Substitutions in a nanobody against a bacterial cysteine synthase family protein

The nanobody covered an alanine-rich helix on its target, a bacterial protein of the PLP-dependent cysteine synthase family, together with the loop and strand that follow that helix. The surface offered acidic side chains at one end, a flat stretch of methyl groups in the middle, and exposed backbone and aromatic rings beyond. All structures and effects on binding described here came from computation, and none was measured.

Target sequence: MPLVTRVTDLIGRTPLFELAATSTGTRLLLKLEQFNPTGAAKIRMAREMVLDAERRGLLASGGHIIESTSGNTGLGLAVVAAERGYRFTAVVDHHACKDKLRAMRAMGAELVYVADDGDDNLATTAREDHAEAMAAARPDAYFTEQHNNDANAVGYYAVAEELLEDVERVDI

Starting nanobody, 115 residues: EVQLVESGGGLVQAGESLRLSCAASGSVSSNRARGWYRQPPGKQREGVAAISSSGTALYAESVKGRFAISKANAKNTVYLQMNSLRPEDTAVYYCKVYLGGVHYWGQGTQVTVSS

Residues are numbered sequentially along each chain, without an antibody numbering scheme. In the starting model, the binder's CDR2 lay along the target helix from Asp129 to Ala137, and Ala33 of CDR1 rested against the target's Glu132. The binder's framework residues Tyr37 and Trp105, with Lys96, Tyr98 and His103 of CDR3, covered the target from Ala135 to Phe143. Each round was built on, and compared with, the best design up to that point, called the baseline.

Round 1. S52T added a methyl group to a CDR2 serine that hydrogen-bonded to the target's Asp129 and packed against both Asp129 and Ala133. The substitution was predicted to be deleterious and was dropped. The variant could not be placed on the target with confidence. Threonine keeps the hydroxyl but branches right next to the backbone, which may have been too much bulk so close to the helix.

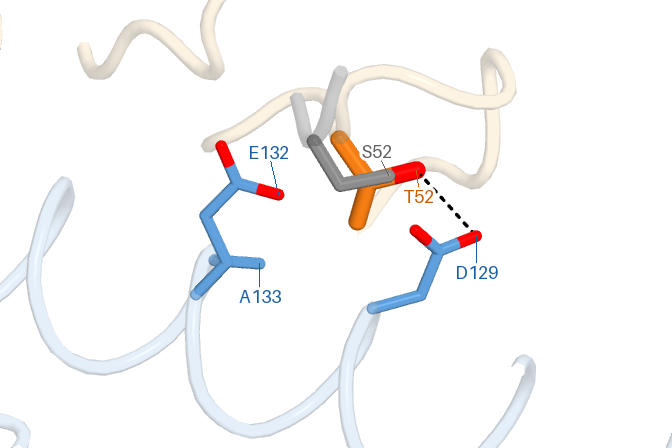
S52T beside the target's Asp129, Glu132 and Ala133, with the old side chain in gray, the new one in orange and target residues in blue. Here and below, any dashes link polar atoms that lie close in one sampled model; the text counts only contacts that most of the models share.

Round 2. L58H replaced the binder's Leu58, a CDR2 residue lying against the target's Ala133 and Met134. Predicted binding was reduced, and leucine stayed. No reliable binding geometry emerged for the variant. An alanine and a methionine make a nonpolar patch, which probably suited an aliphatic side chain better than a polar ring that needs hydrogen-bond partners.

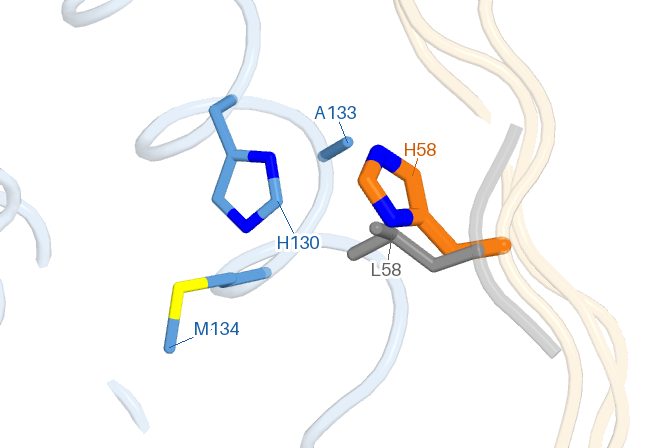
The binder's L58H substitution with His130, Ala133 and Met134 of the target.

Round 3. S53Q lengthened a CDR2 side chain that hydrogen-bonded to the target's Glu132. It was predicted to be neutral, so the baseline stood. The bond to Glu132 disappeared, while the backbone of Gln53 bonded to the target's Asp129. One polar contact with the acidic part of the helix appeared to make up for the other.

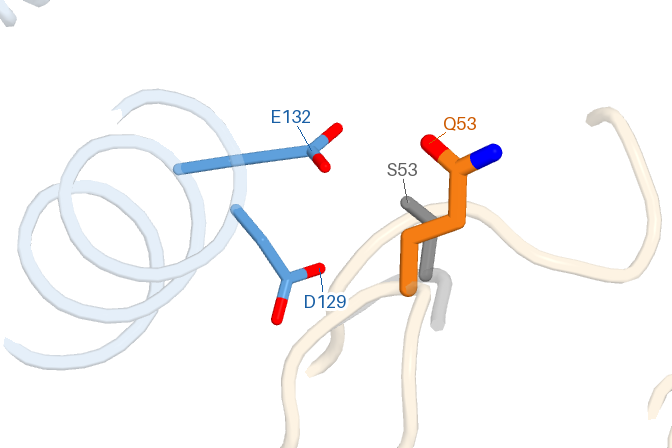
S53Q with the target's Asp129 and Glu132.

Round 4. G35I put a branched hydrophobic side chain on a CDR1 glycine that only grazed the target's Ala136. The variant scored below the baseline and was set aside. Its position on the target was uncertain, leaving no new contacts to interpret. Glycine may have been leaving room for the helix to approach, in which case its faint contact did not signal a cavity to fill.

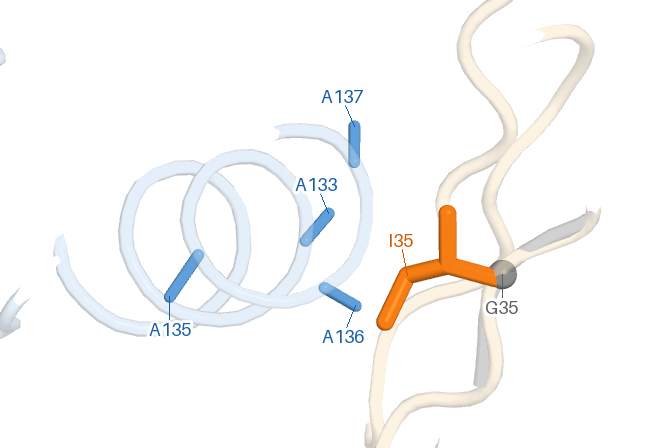
G35I, with the variant laid onto the earlier design's pose, near the target's Ala133, Ala135, Ala136 and Ala137.

Round 5. R32K exchanged one positive side chain for another in CDR1, where the arginine had made marginal contact with the target's Glu132. Predicted binding was improved, and the variant became the baseline. Lys32 had no persistent contact with the target, so the contacts did not explain the gain. In particular, it could not be credited to a new salt bridge.

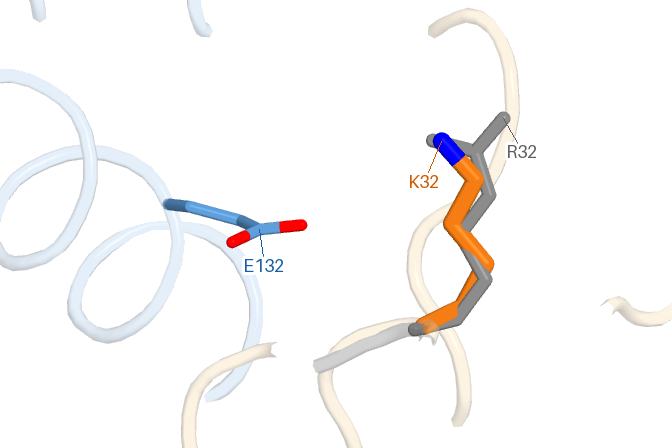
R32K and the target's Glu132.

Round 6. S52L returned to the CDR2 serine that sat against the target's Asp129 and Ala133, this time trading its hydroxyl for a larger nonpolar group. The substitution was expected to hurt badly and was discarded. The model gave no trustworthy arrangement of the complex. Leucine could not bond to Asp129, but threonine, which could, had also scored below serine, so crowding was the simplest explanation for both.

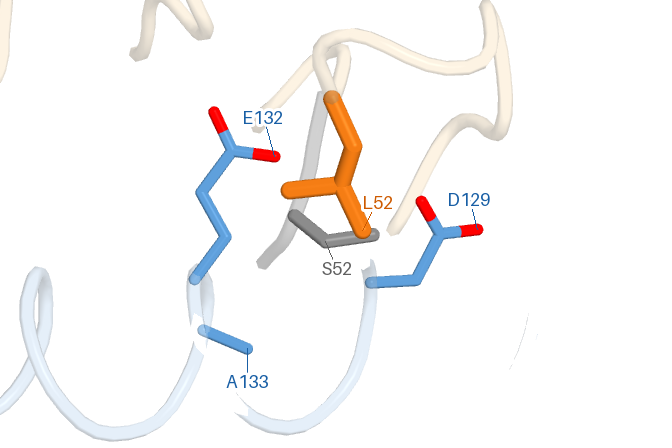
S52L with Asp129, Glu132 and Ala133 of the target.

Round 7. A33W placed an indole ring where a CDR1 methyl group had packed against the target's Glu132. The variant scored far below the baseline, and alanine was kept. No dependable pose was found. With alanine already reaching the helix, the much larger ring probably could not fit without pushing the two proteins apart.

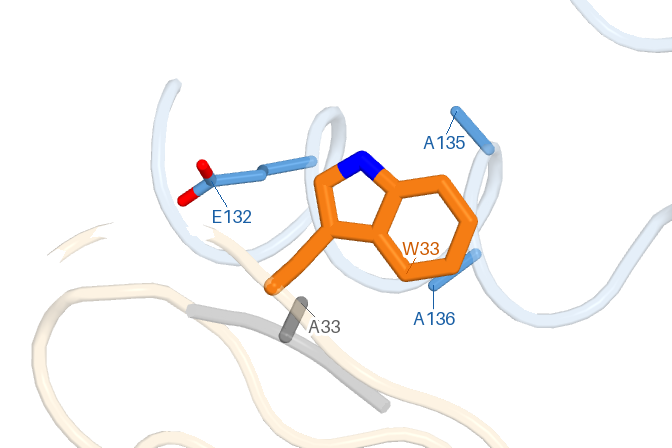
A33W near the target's Glu132, Ala135 and Ala136.

Round 8. G100V altered a CDR3 glycine that brushed the target's Leu58, in a loop next to the main site. Predicted binding was reduced, and the substitution was not kept. Val100 touched that leucine just as lightly, and the binder's Tyr98 gained packing against the target's Ala136. These contacts did not account for the loss. Possibly valine's branch near the backbone restricted the shape of CDR3.

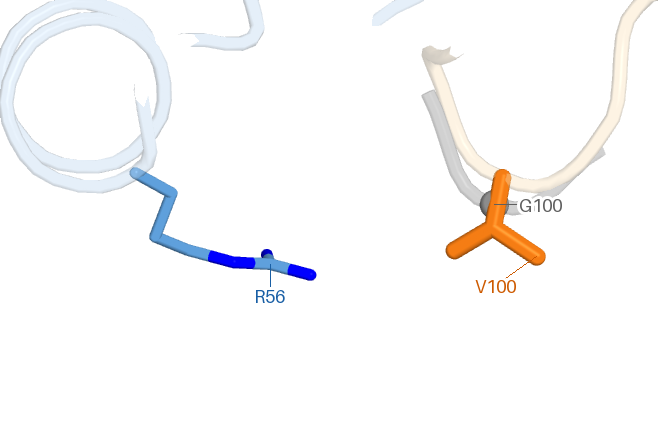
G100V with the target's Arg56.

Round 9. T56K+V102Q changed a CDR2 threonine that hydrogen-bonded to the target's Asp129 and a CDR3 valine at the fringe of the target's Leu58. The pair was predicted to be deleterious and was dropped. The docking was too uncertain to show whether Lys56 reached the aspartate. A long, flexible lysine may have been a poor replacement for a short-range contact, or glutamine a poor neighbor for leucine, but the two effects could not be separated.

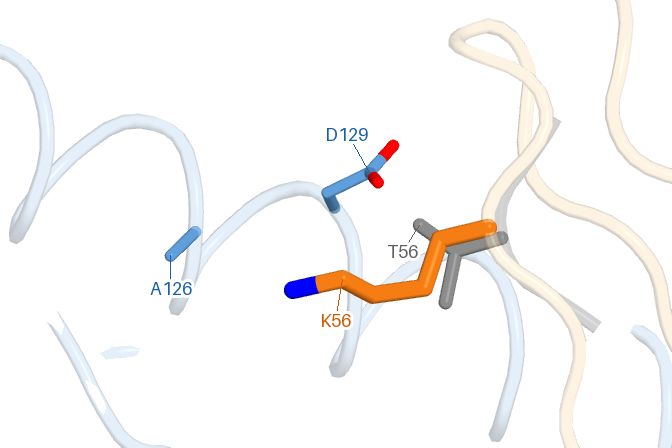
T56K with the target's Ala126 and Asp129.

Round 10. G35D+G101N gave polar side chains to two binder glycines. Gly35 in CDR1 had skimmed the target's Ala136, and Gly101 in CDR3 had skimmed its Leu58 and Tyr142. The combination was expected to hurt, and the baseline was retained. The complex had no well-defined geometry. Burying a carboxylate near an alanine would be costly, and isoleucine had also fared poorly at position 35, but Asn101 could equally have been responsible.

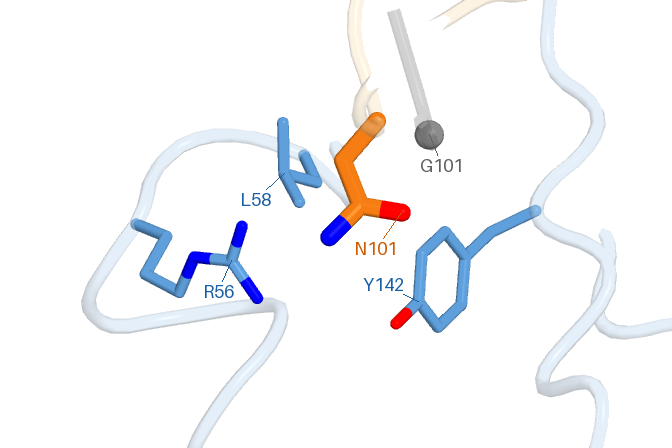
G101N, with the variant superposed on the earlier design's pose, beside the target's Arg56, Leu58 and Tyr142.

Round 11. R34Y replaced a charged CDR1 residue, in only slight contact with the target's Ala136, with an aromatic one. Predicted binding was greatly improved, and this became the new baseline. Tyr34 itself still hardly reached Ala136, but contacts shifted around it. The binder's Ser52 gained packing on the target's Glu132, and its Tyr98 gained packing on Ala136 while losing that on Phe143. The binder's Ser52 and Thr56 also both lost their hydrogen bonds to the target's Asp129. The benefit was therefore probably indirect, perhaps from tyrosine supporting the binding loops in a better arrangement, although the contacts alone did not explain its size.

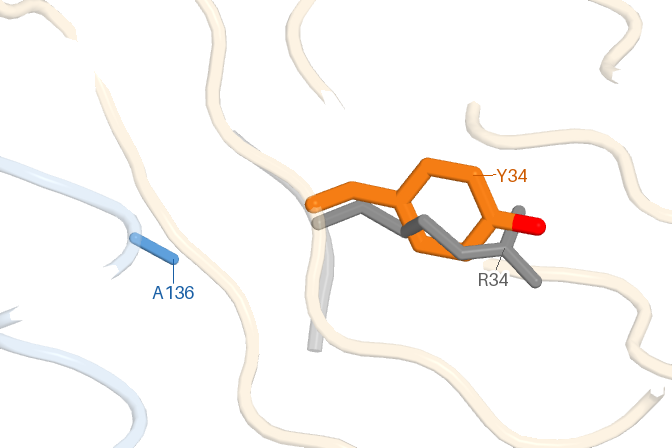
R34Y and the target's Ala136.

Round 12. S52A removed the hydroxyl from the CDR2 serine, which by now packed against the target's Glu132 and Ala133 without a hydrogen bond. Predicted binding was essentially unchanged, and the baseline kept serine. Ala52 packed against Asp129 as well as Glu132 and Ala133. Taken with the threonine and leucine results, this suggested that small size mattered more here than the hydroxyl did, at least with Tyr34 in place.

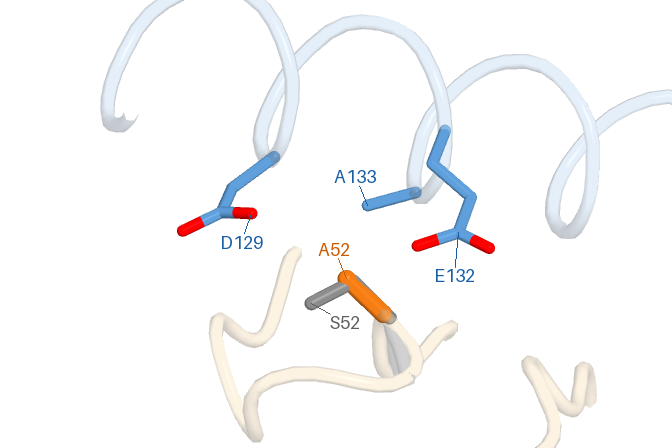
S52A with the target's Asp129, Glu132 and Ala133.

Round 13. S52A+V102W combined the same trimming of the serine against the target's Glu132 and Ala133 with enlargement of the CDR3 valine that just reached the target's Leu58. The pair was predicted to be beneficial, and both substitutions were carried forward. Trp102 packed on the target's Gly57 and Leu58, Ala52 made the same contacts as in round 12, and the binder's Thr56 gained packing on the target's Asp129. Since S52A alone had been neutral, tryptophan was the likely source of the gain. Its broad ring could cover a glycine and leucine surface that valine was too short to use.

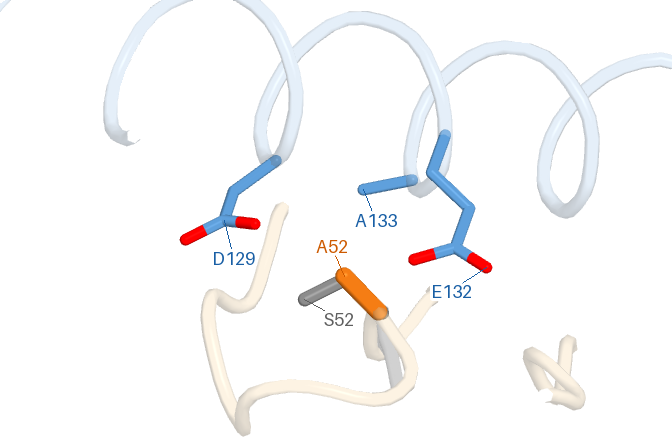
S52A, from the S52A+V102W variant, beside the target's Asp129, Glu132 and Ala133.

Round 14. G101Y introduced an aromatic ring at the neighboring CDR3 glycine, which lightly touched the target's Leu58 and Tyr142. The variant scored far below the baseline and was abandoned. It could not be docked with any certainty. Position 101 may have had little room, or may have needed a backbone conformation that glycine adopts most easily. Either would also fit the loss seen with the pair containing Asn101.

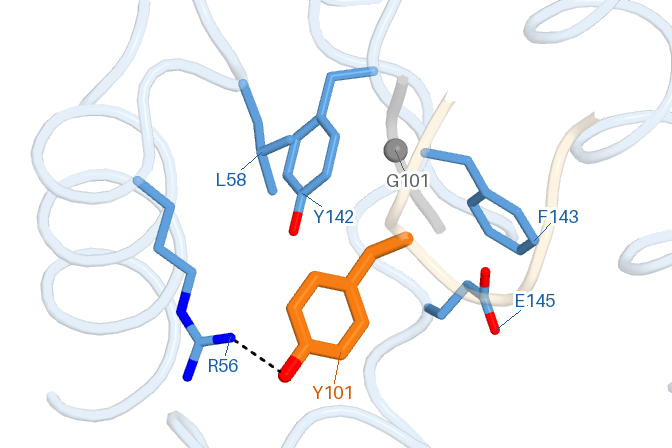
G101Y among the target's Arg56, Leu58, Tyr142, Phe143 and Glu145.

Round 15. K32R+W102V restored two starting residues. Lys32 in CDR1 was at most brushing the target's Glu132, while Trp102 in CDR3 lay on the target's Gly57 and Leu58. The double reversion was expected to hurt and was not adopted. Arg32 held no lasting contact, and Val102 retained only a faint one with Leu58. The binder's Thr56 lost its packing on the target's Asp129, although its His103 gained a hydrogen bond to the backbone of the target's Pro139. The result agreed with rounds 5 and 13 without showing how much each reversion cost.

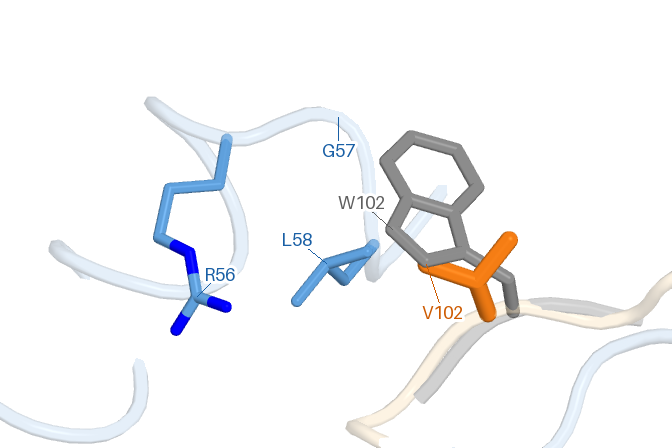
W102V with the target's Arg56, Gly57 and Leu58.

Round 16. G100R put a long, charged side chain on the CDR3 glycine at the edge of the target's Leu58. It was predicted to be neutral, and glycine stayed. Arg100 made no more than the same glancing contact and probably pointed into solvent. Tolerance of arginine argued against size as the problem with valine in round 8, and left branching near the backbone as a possible cause.

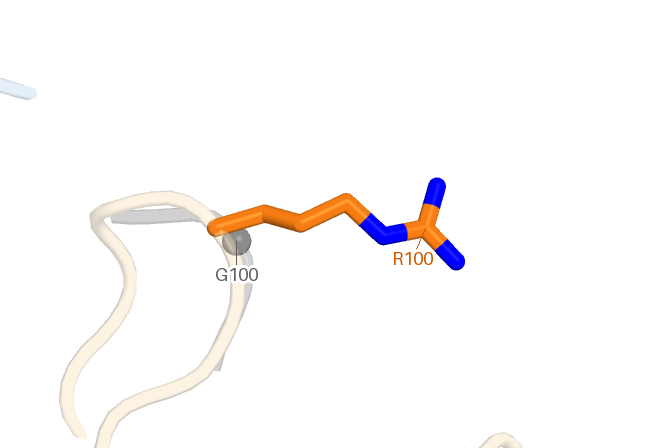
G100R, with no target residue close enough to be drawn.

Round 17. Y98W enlarged a CDR3 tyrosine that, in this baseline, packed on the target's Ala135, Ala136 and Phe143 and hydrogen-bonded to the backbone of Phe143. The substitution was predicted to be strongly deleterious, so tyrosine was retained. The variant had no convincing placement on the target. Tyrosine seemed to do two jobs, fitting its ring against the helix and presenting a hydroxyl to the strand. Tryptophan is wider and carries its hydrogen-bond donor elsewhere, so it probably could not do both.

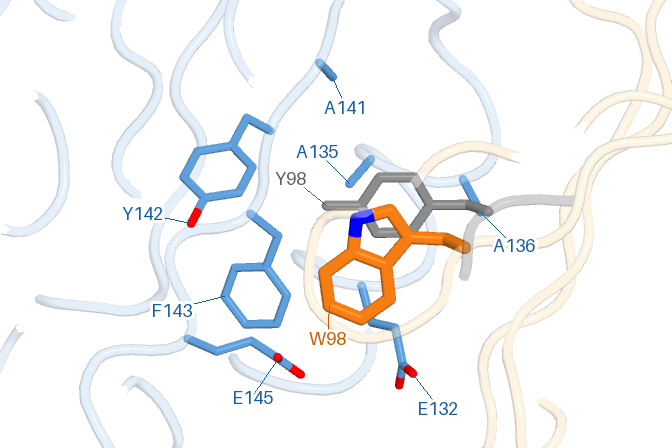
Y98W with the target's Glu132, Ala135, Ala136, Ala141, Tyr142, Phe143 and Glu145.

Round 18. A33F+A52L enlarged two binder alanines: Ala33 in CDR1, which packed on the target's Glu132, and Ala52 in CDR2, which packed on its Asp129, Glu132 and Ala133. Predicted binding was reduced, and the baseline stood. Phe33 touched Glu132 and Ala136, whereas Leu52 kept only Asp129. The binder's His103 gained packing on the target's Ala136, but its Tyr37 lost hydrogen bonds to the backbone of Ala136 and Ala137, along with packing on Ala137. The added bulk appeared to lift the framework away from the end of the helix. Neither substitution could be singled out, though both positions had resisted larger residues before.

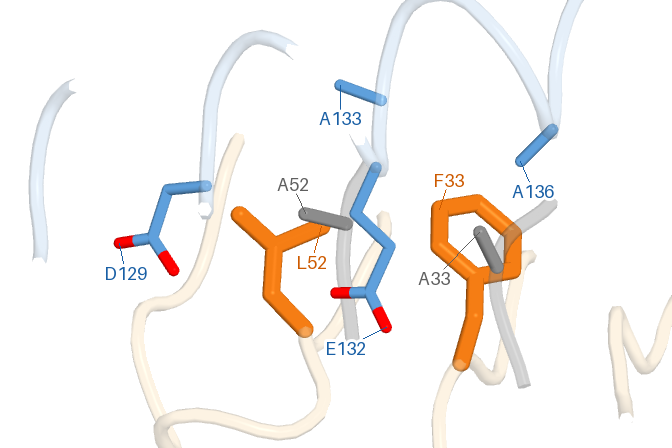
A33F+A52L with the target's Asp129, Glu132, Ala133 and Ala136.

The best design overall was the one from round 13, carrying R32K+R34Y+S52A+V102W. It scored far above the starting nanobody, and its interface was predicted with confidence.

Final sequence: EVQLVESGGGLVQAGESLRLSCAASGSVSSNKAYGWYRQPPGKQREGVAAIASSGTALYAESVKGRFAISKANAKNTVYLQMNSLRPEDTAVYYCKVYLGGWHYWGQGTQVTVSS

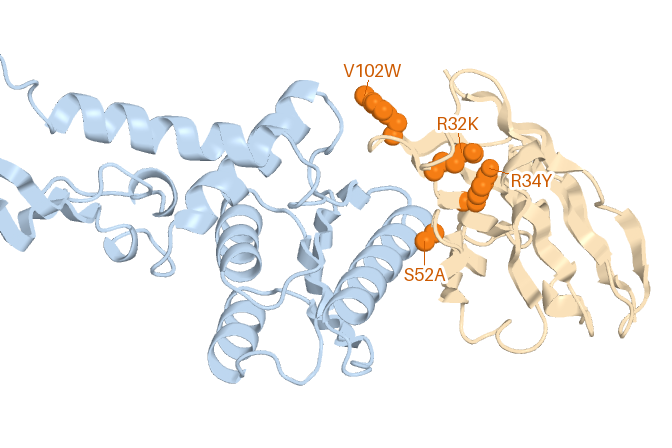
The whole final complex, with the target in pale blue, the binder in pale orange and side chains that differ from the start as orange spheres.

Against this target, the predictions favored a close-fitting face of small residues over the helix: alanine at binder position 33, glycine at 35, and alanine or serine at 52. The binder's Ala50 also lay flat on the helix, though it was never varied. Ser53 and Ser54 supplied hydrogen bonds to the target's Glu132 and Asp129, with glutamine tolerated at 53, and Thr56 packed on Asp129. At binder position 58, nonpolar leucine was preferred to histidine against the target's His130, Ala133 and Met134.

Where the helix ended, the modelled interface relied on side chains able to bond to exposed target backbone. The binder's Tyr37 and Lys96 served the stretch from Ala135 to Arg138, His103 reached Ala141, and Tyr98 reached Phe143, while Trp105 rested on the target's Pro139. Of these only Tyr98 was varied, and it was strongly favored over tryptophan. A large ring was favored at binder position 102, where tryptophan covered the target's Gly57 and Leu58. Tyr34 and Lys32 were also favored despite making little direct contact.

The predictions argued against added bulk at binder positions 33, 35 and 52, against replacing Gly101, and against valine at 100. A light contact alone did not show where a larger side chain would fit, since adjacent CDR3 positions 101 and 102 responded to aromatic rings in opposite ways.